User: What is the target, and where does the binder sit on it?

Reply: The target is a DUF2249 domain-containing protein from Actinomycetaceae. The site combines a helix face, neighbouring strand residues and a bit of loop. All structures and outcomes here are computed predictions, not measurements.

User: The target sequence is: MSDAPTTIPVQDVSPSQAHGGCGCGCGHESERLTLDARAIPHRLRHAAVIGAASSLTVGEGFDLVAPHVPTPLLNQIDQLPFTFRHSVIETSEGFARVEILRTA

My starting binder, a 123-residue nanobody, is: QLQLVESGGGLVQAGGSLRLSCTASGFSLGLGWFRQGPGKEREFVASIRSFSGGTNYADSVKGRFTISRDNAKNTLYLQMNSLKSEDTAVYYCAASNVWRKGLPMLESEVDYWGKGTRVTVSS

Co-folded model of the target and the binder:
């Protein structure tokens, strides 16, 4: 059964991207994107996260936000044909933030 | 918070075997073993990715040592076979919240250390 379109919240929550009309680099490295998996329907989370990680170029990264450190997803990212560094940035009750950085 | 408690060290004859254990209560992305021999700096021995089982070994122990983990018991193991006198050291359990695919754990990235367990290999 095909579902009605559920908006996948791969959101650019960086404020500078909301106003960057030039396209050239009003965004700097400090404009790291955040992907909040808590806002993605459970059925779609793996595909969304893998797609985001696959889209990175070397030196790019994003923060993955989840209810807990998402170890199965981190494993799947590491099985992509790229090299990543994973860093747990913050954890608290019901919240985890993990930096995903493509290094090669 | 993560606490690491090693056990299983002792005296063993060259050519023998010994199994080290480390109880790791808490979360990390990677677990590993380092060792410090007499008069030497602490060196990487082996690491394992906490949830996927990917492993890395120092060249000096490849084929002789095996790192493994029992997730149900939260216990990290180092099986040491074909022991040599140069394996004499204090062995430390280590945990890191940084993981890099295919690379050894770096001492600078270790967030938590155990107190160490002594292994002495007699000739």
């Amino acid at each position: 059964m095909s579902d009605a379109p559920t908006t996948i919240p791969v959101q650019d929550v960086s404020p500078s991207q909301a106003h960057g009309g030039c396209g050239c680099g009003c965004g700097h490295e400090s404009e790291r994107l955040t992907l909040d998996a808590r806002a993605i329907p459970h059925r779609l989370r793996h595909a969304a996260v893998i797609g985001a990680a696959s889209s990175l170029t070397v030196g790019e990264g994003f923060d993955l936000v989840a209810p807990h450190v998402p170890t199965p997803l981190l494993n799947q990212i590491d099985q992509l044909p790229f090299t990543f560094r994973h860093s747990v940035i913050e954890t608290s009750e019901g919240f985890a933030r993990v930096e995903i950085l493509r290094t090669a | 918070q993560l606490q690491l408690v090693e056990s299983g060290g002792g005296l063993v004859q060259a050519g023998g075997s010994l199994r080290l254990s480390c109880t790791a209560s808490g979360f990390s992305l990677g677990l590993g073993w380092f060792r410090q021999g007499p008069g030497k700096e602490r060196e990487f021995v082996a690491s394992i990715r906490s949830f996927s089982g990917g492993t890395n070994y120092a060249d000096s122990v490849k084929g002789r040592f095996t790192i493994s983990r029992d997730n149900a018991k939260n216990t990290l193991y180092l099986q040491m076979n074909s022991l040599k006198s140069e394996d004499t050291a204090v062995y430390y359990c280590a945990a890191s919240n940084v993981w890099r695919k295919g690379l050894p754990m770096l001492e600078s990235e270790v967030d938590y250390w155990g107190k160490g367990t002594r292994v002495t290999v007699s000739s």

Numbering is sequential along each chain, with no antibody scheme. Binder W99 makes a backbone-to-backbone hydrogen bond with target H86. Before I order W99R, does it hurt binding?

Reply: Yes, predicted binding suffers greatly, and the variant has no reliable pose. Arginine has the same backbone groups, so the indole may be needed to shape the loop.

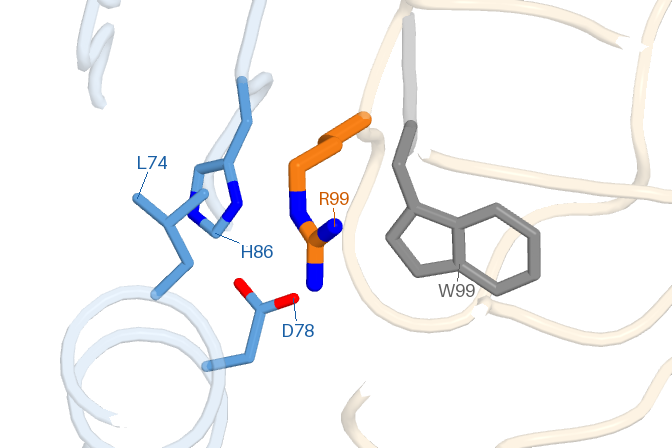
W99R overlaid on the earlier pose, with the old side chain gray, the new one orange, and target L74, D78 and H86 blue. Only one of the repeated predictions is pictured each time, with dashes for its possible hydrogen bonds; the description keeps to bonds found in a majority of the models.

User: Binder L103 has no lasting target contact. How should L103S rank against the current lead, my starting design?

Reply: Far below it in the predictions, with no dependable placement. Direct contacts don't explain this.

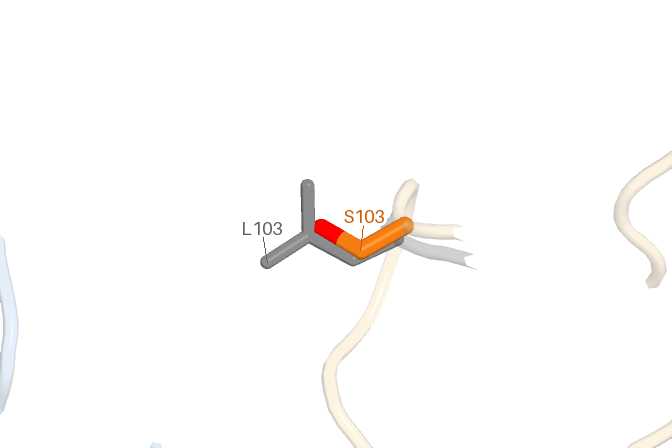
L103S overlaid on the earlier pose, with no target residue near enough to draw.

User: Binder K101 rests against target D78 and hydrogen-bonds to the backbone of D78, L80 and F82. Does K101R bind more poorly, as my colleague thinks?

Reply: Yes, it is predicted to bind far more poorly, and its pose is uncertain. The charge is retained, so shape probably matters: lysine's compact ammonium group may fit among backbone carbonyls where a flat guanidinium cannot.

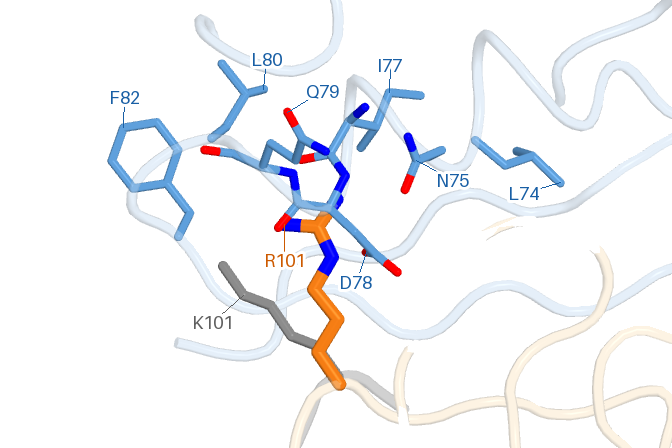
K101R overlaid on the earlier pose, with target residues including D78, L80 and F82.

User: Back at binder W99 and its backbone bond to target H86, would W99S hypothetically make binding worse or better?

Reply: Much worse, by prediction, with no trustworthy pose. Serine removes most of the side chain, perhaps leaving the loop unsupported.

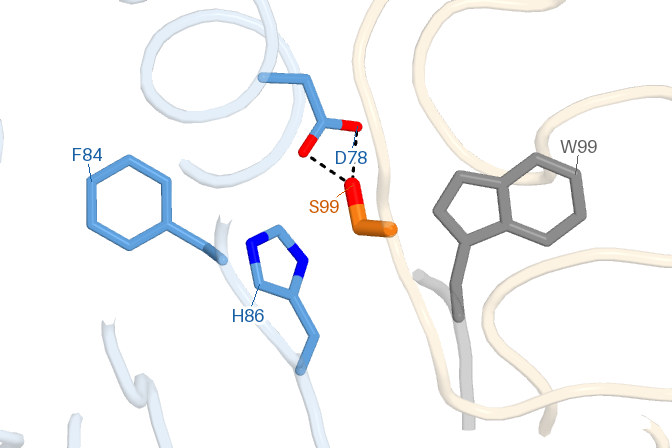
W99S with target D78, F84 and H86.

User: W99H puts a different aromatic ring on that same partner of target H86. Before I order it, does it hurt?

Reply: Yes, modelled binding falls sharply, and the placement is again unreliable. With arginine, serine and histidine all falling short, I infer that tryptophan's large, mostly nonpolar ring system matters.

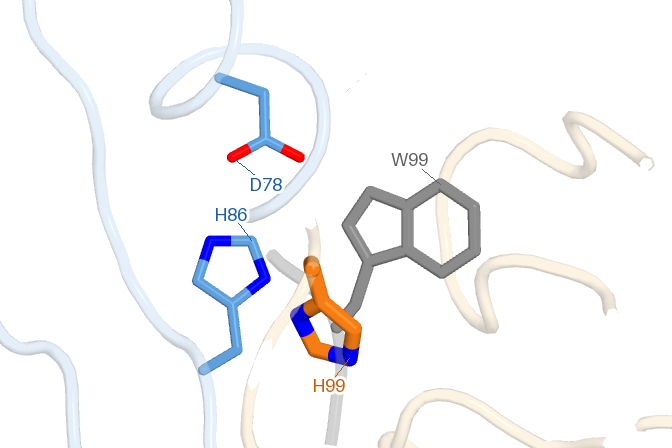
W99H with target D78 and H86.

User: Binder S52 lies against target N75. Where should S52E rank against the current lead?

Reply: Far below it in predicted binding, without a clear pose. Glutamate may be too long here, or its charge unwelcome on a helix face bearing target D78.

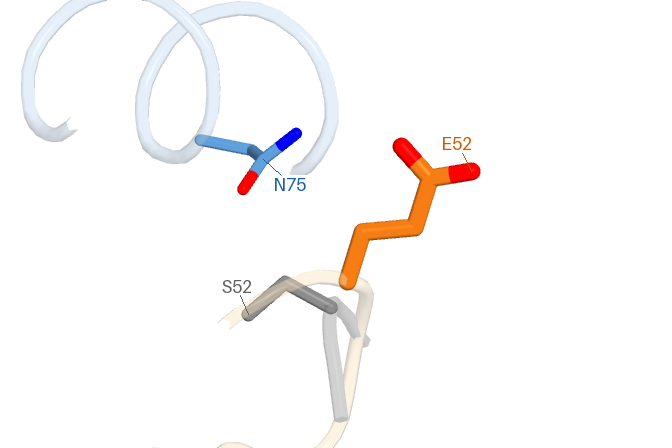
S52E overlaid on the earlier pose, with target N75.

User: Binder L29 nestles against target H86 and V88. Is my colleague right that L29I binds more poorly?

Reply: The prediction agrees, by a large margin, and leaves the pose unresolved. Both residues are hydrophobic, but isoleucine branches nearer the backbone, which may spoil the fit against the strand.

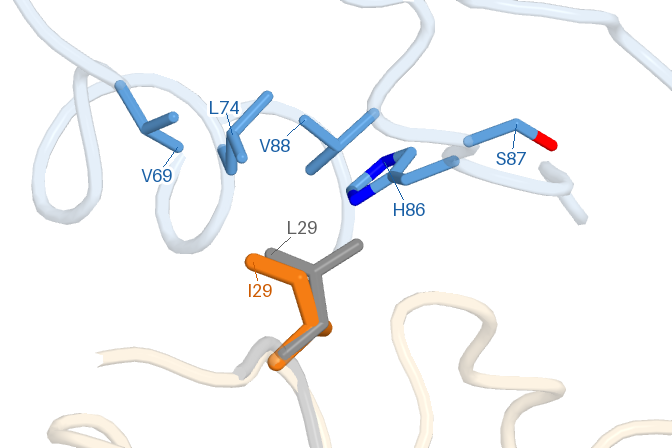
L29I overlaid on the earlier pose, with target residues including H86, S87 and V88.

User: Suppose binder S52, touching target N75, takes the substitution S52H. Worse or better?

Reply: Far worse in the model, with no convincing pose. Histidine and glutamate differ in charge but are both larger than serine, suggesting limited room. The starting design remains the current lead.

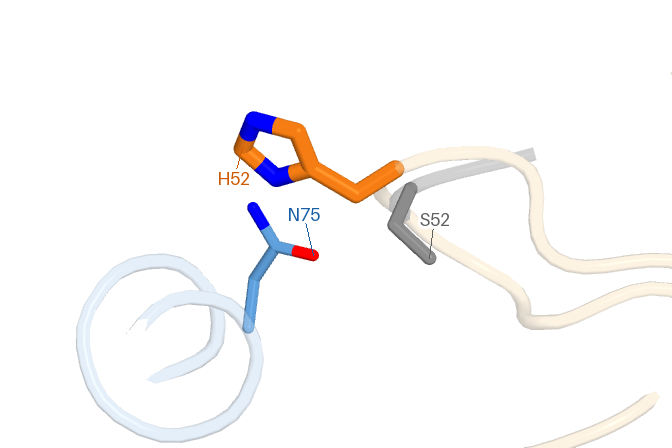
S52H overlaid on the earlier pose, with target N75.

User: Binder R100 leans on target R85. Before R100V goes on the order sheet, does it hurt binding?

Reply: No, it is predicted to help greatly, and this variant becomes the current lead. Valine still touches target R85, which gains a salt bridge with binder E109. Removing a positive charge probably relieves repulsion and frees R85 to pair with the glutamate.

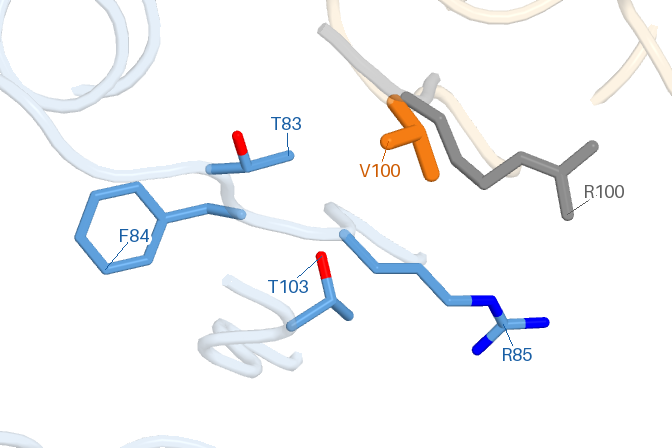
R100V with target T83, F84, R85 and T103.

User: Binder L103 still makes no persistent target contact. With R100V in place, how does L103S rank?

Reply: About level with the current lead in predicted binding, so it is not kept. Serine makes no persistent contact either, while binder R49 gains a hydrogen bond to target N75. The earlier large loss may therefore reflect a fragile starting interface, which could also have magnified the other early losses.

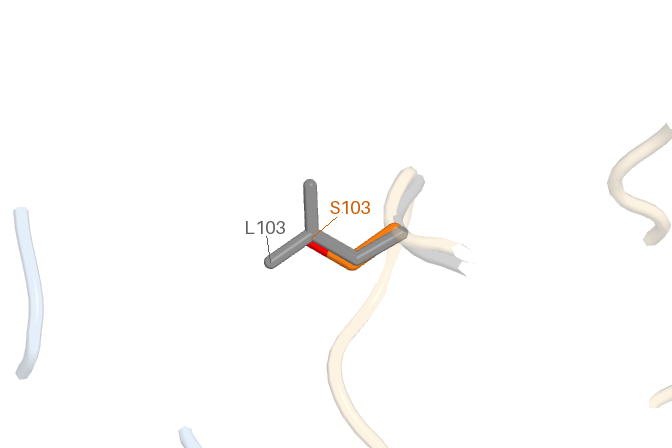
L103S, with no target residue close enough to show.

User: Binder T55 also lacks a stable target contact. My colleague expects T55A to bind more poorly. What is your opinion?

Reply: Computed binding is comparable. Alanine doesn't engage the target either, so the threonine hydroxyl seems to add little. The current lead keeps T55.

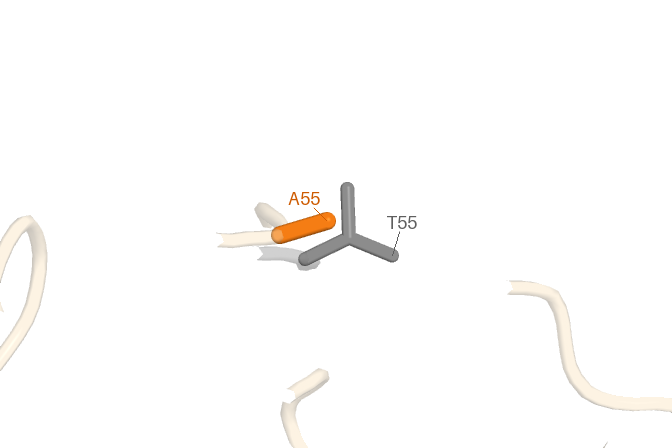
T55A, with no target residue within drawing range.

User: Binder E109 has that salt bridge with target R85. Hypothetically, is E109A worse or better?

Reply: Worse, by prediction. Alanine loses touch with the target, and a new hydrogen bond from binder R49 to target N75 does not compensate. This suggests the charge pair contributes to the interface, and E109 stays.

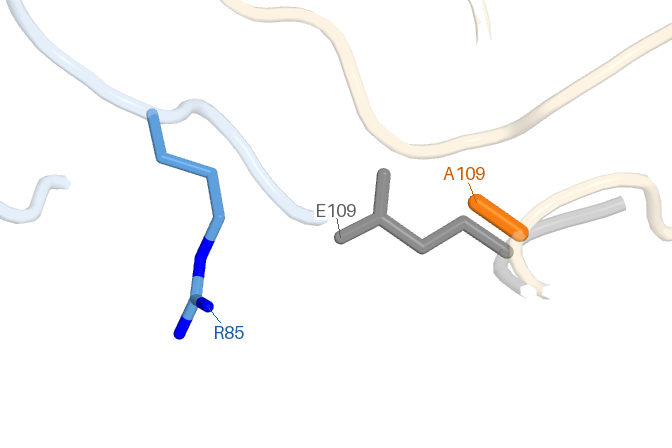
E109A with target R85.

User: Binder N97 touches target V88, and their backbones share a hydrogen bond. Before I order N97S, does it hurt?

Reply: Yes, binding is expected to suffer. Serine preserves those interactions, but binder F51 loses its contact with target L74. Asparagine may help position the surrounding binder loops, an indirect role that serine fills less well.

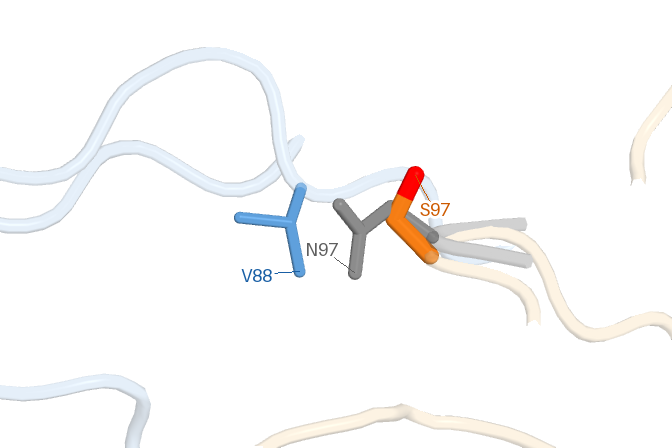
N97S with target V88.

User: Binder R49 forms a salt bridge with target D78 and a hydrogen bond to target H86. How should R49S rank?

Reply: Above the current lead in predicted binding, so it is carried forward with R100V. Serine has no regular target contact, but binder F51 now reaches target D78 and H86, and binder L29 reaches target S87. Arginine probably occupied space that the phenyl ring uses better. A salt bridge does not always repay the cost of stripping water from its charges.

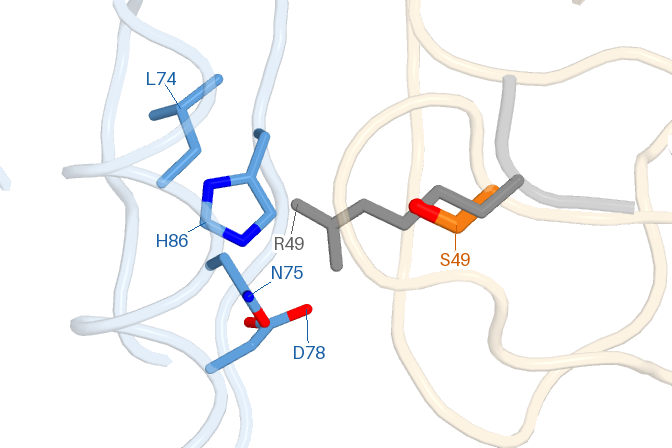
R49S with target L74, N75, D78 and H86.

User: Binder F51 now lies across target T71, L74, N75, D78 and H86. Is F51Y a poorer binder, as my colleague believes?

Reply: No, modelled binding is about the same. Tyrosine retains that packing and adds a hydrogen bond to target D78, which may merely replace bonds to water. The current lead keeps F51.

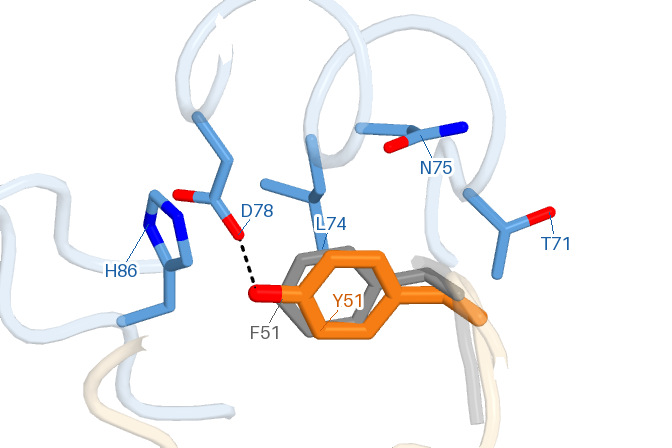
F51Y with target T71, L74, N75, D78 and H86.

User: With binder F51 covering that same patch, would F51N be worse or better?

Reply: Worse in the predictions. Asparagine touches target T71 and N75 but gives up L74, D78 and H86. Since tyrosine is tolerated, a broad aromatic ring seems to be what spans the helix and strand.

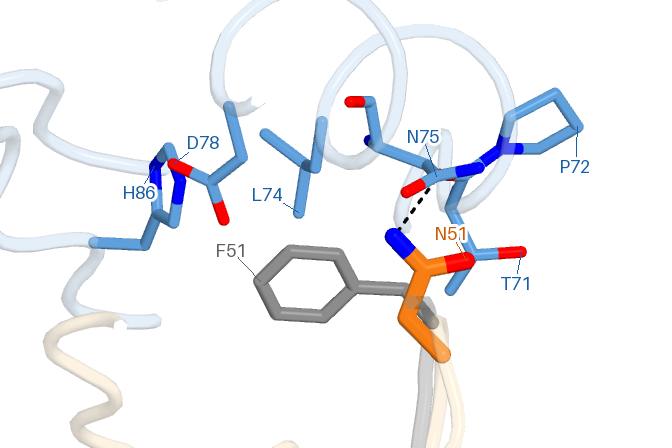
F51N with target T71, P72, L74, N75, D78 and H86.

User: Which design is best across the trials?

Reply: R49S+R100V, which has a confidently modelled interface and is predicted to bind far better than the start.

Its sequence is: QLQLVESGGGLVQAGGSLRLSCTASGFSLGLGWFRQGPGKEREFVASISSFSGGTNYADSVKGRFTISRDNAKNTLYLQMNSLKSEDTAVYYCAASNVWVKGLPMLESEVDYWGKGTRVTVSS

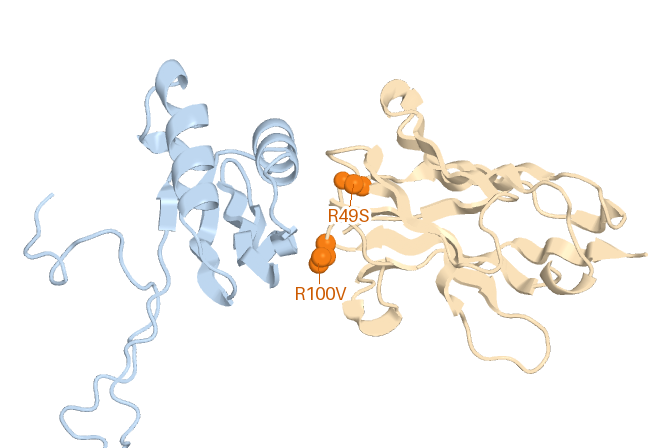
The whole final complex, with the target pale blue, the binder pale orange and the R49S+R100V side chains as orange spheres.

User: What does this target want from a binder?

Reply: The predictions favor backbone pairing along the target's strand, from binder N97 to target V88 and binder W99 to target H86, with hydrophobic support from binder L29 and V98. Side chains matter even where the bond comes from the backbone, so they favor keeping asparagine at 97 and tryptophan at 99.

On the helix, they favor an aromatic ring at binder position 51, with a small residue at 49 apparently giving it room. Binder F27 covers target V69 and T71, and binder K101 bonds to the backbone of target D78. Around target R85, they favor an uncharged valine at binder position 100 and a glutamate at 109.

In the binder, they argue against arginine at 49 or 100, a small polar residue at 51, and removing the acid at 109. They also disfavor isoleucine at 29, glutamate or histidine at 52, and arginine at 101, though those trials, like the ones at 99, apply only to the apparently fragile starting design.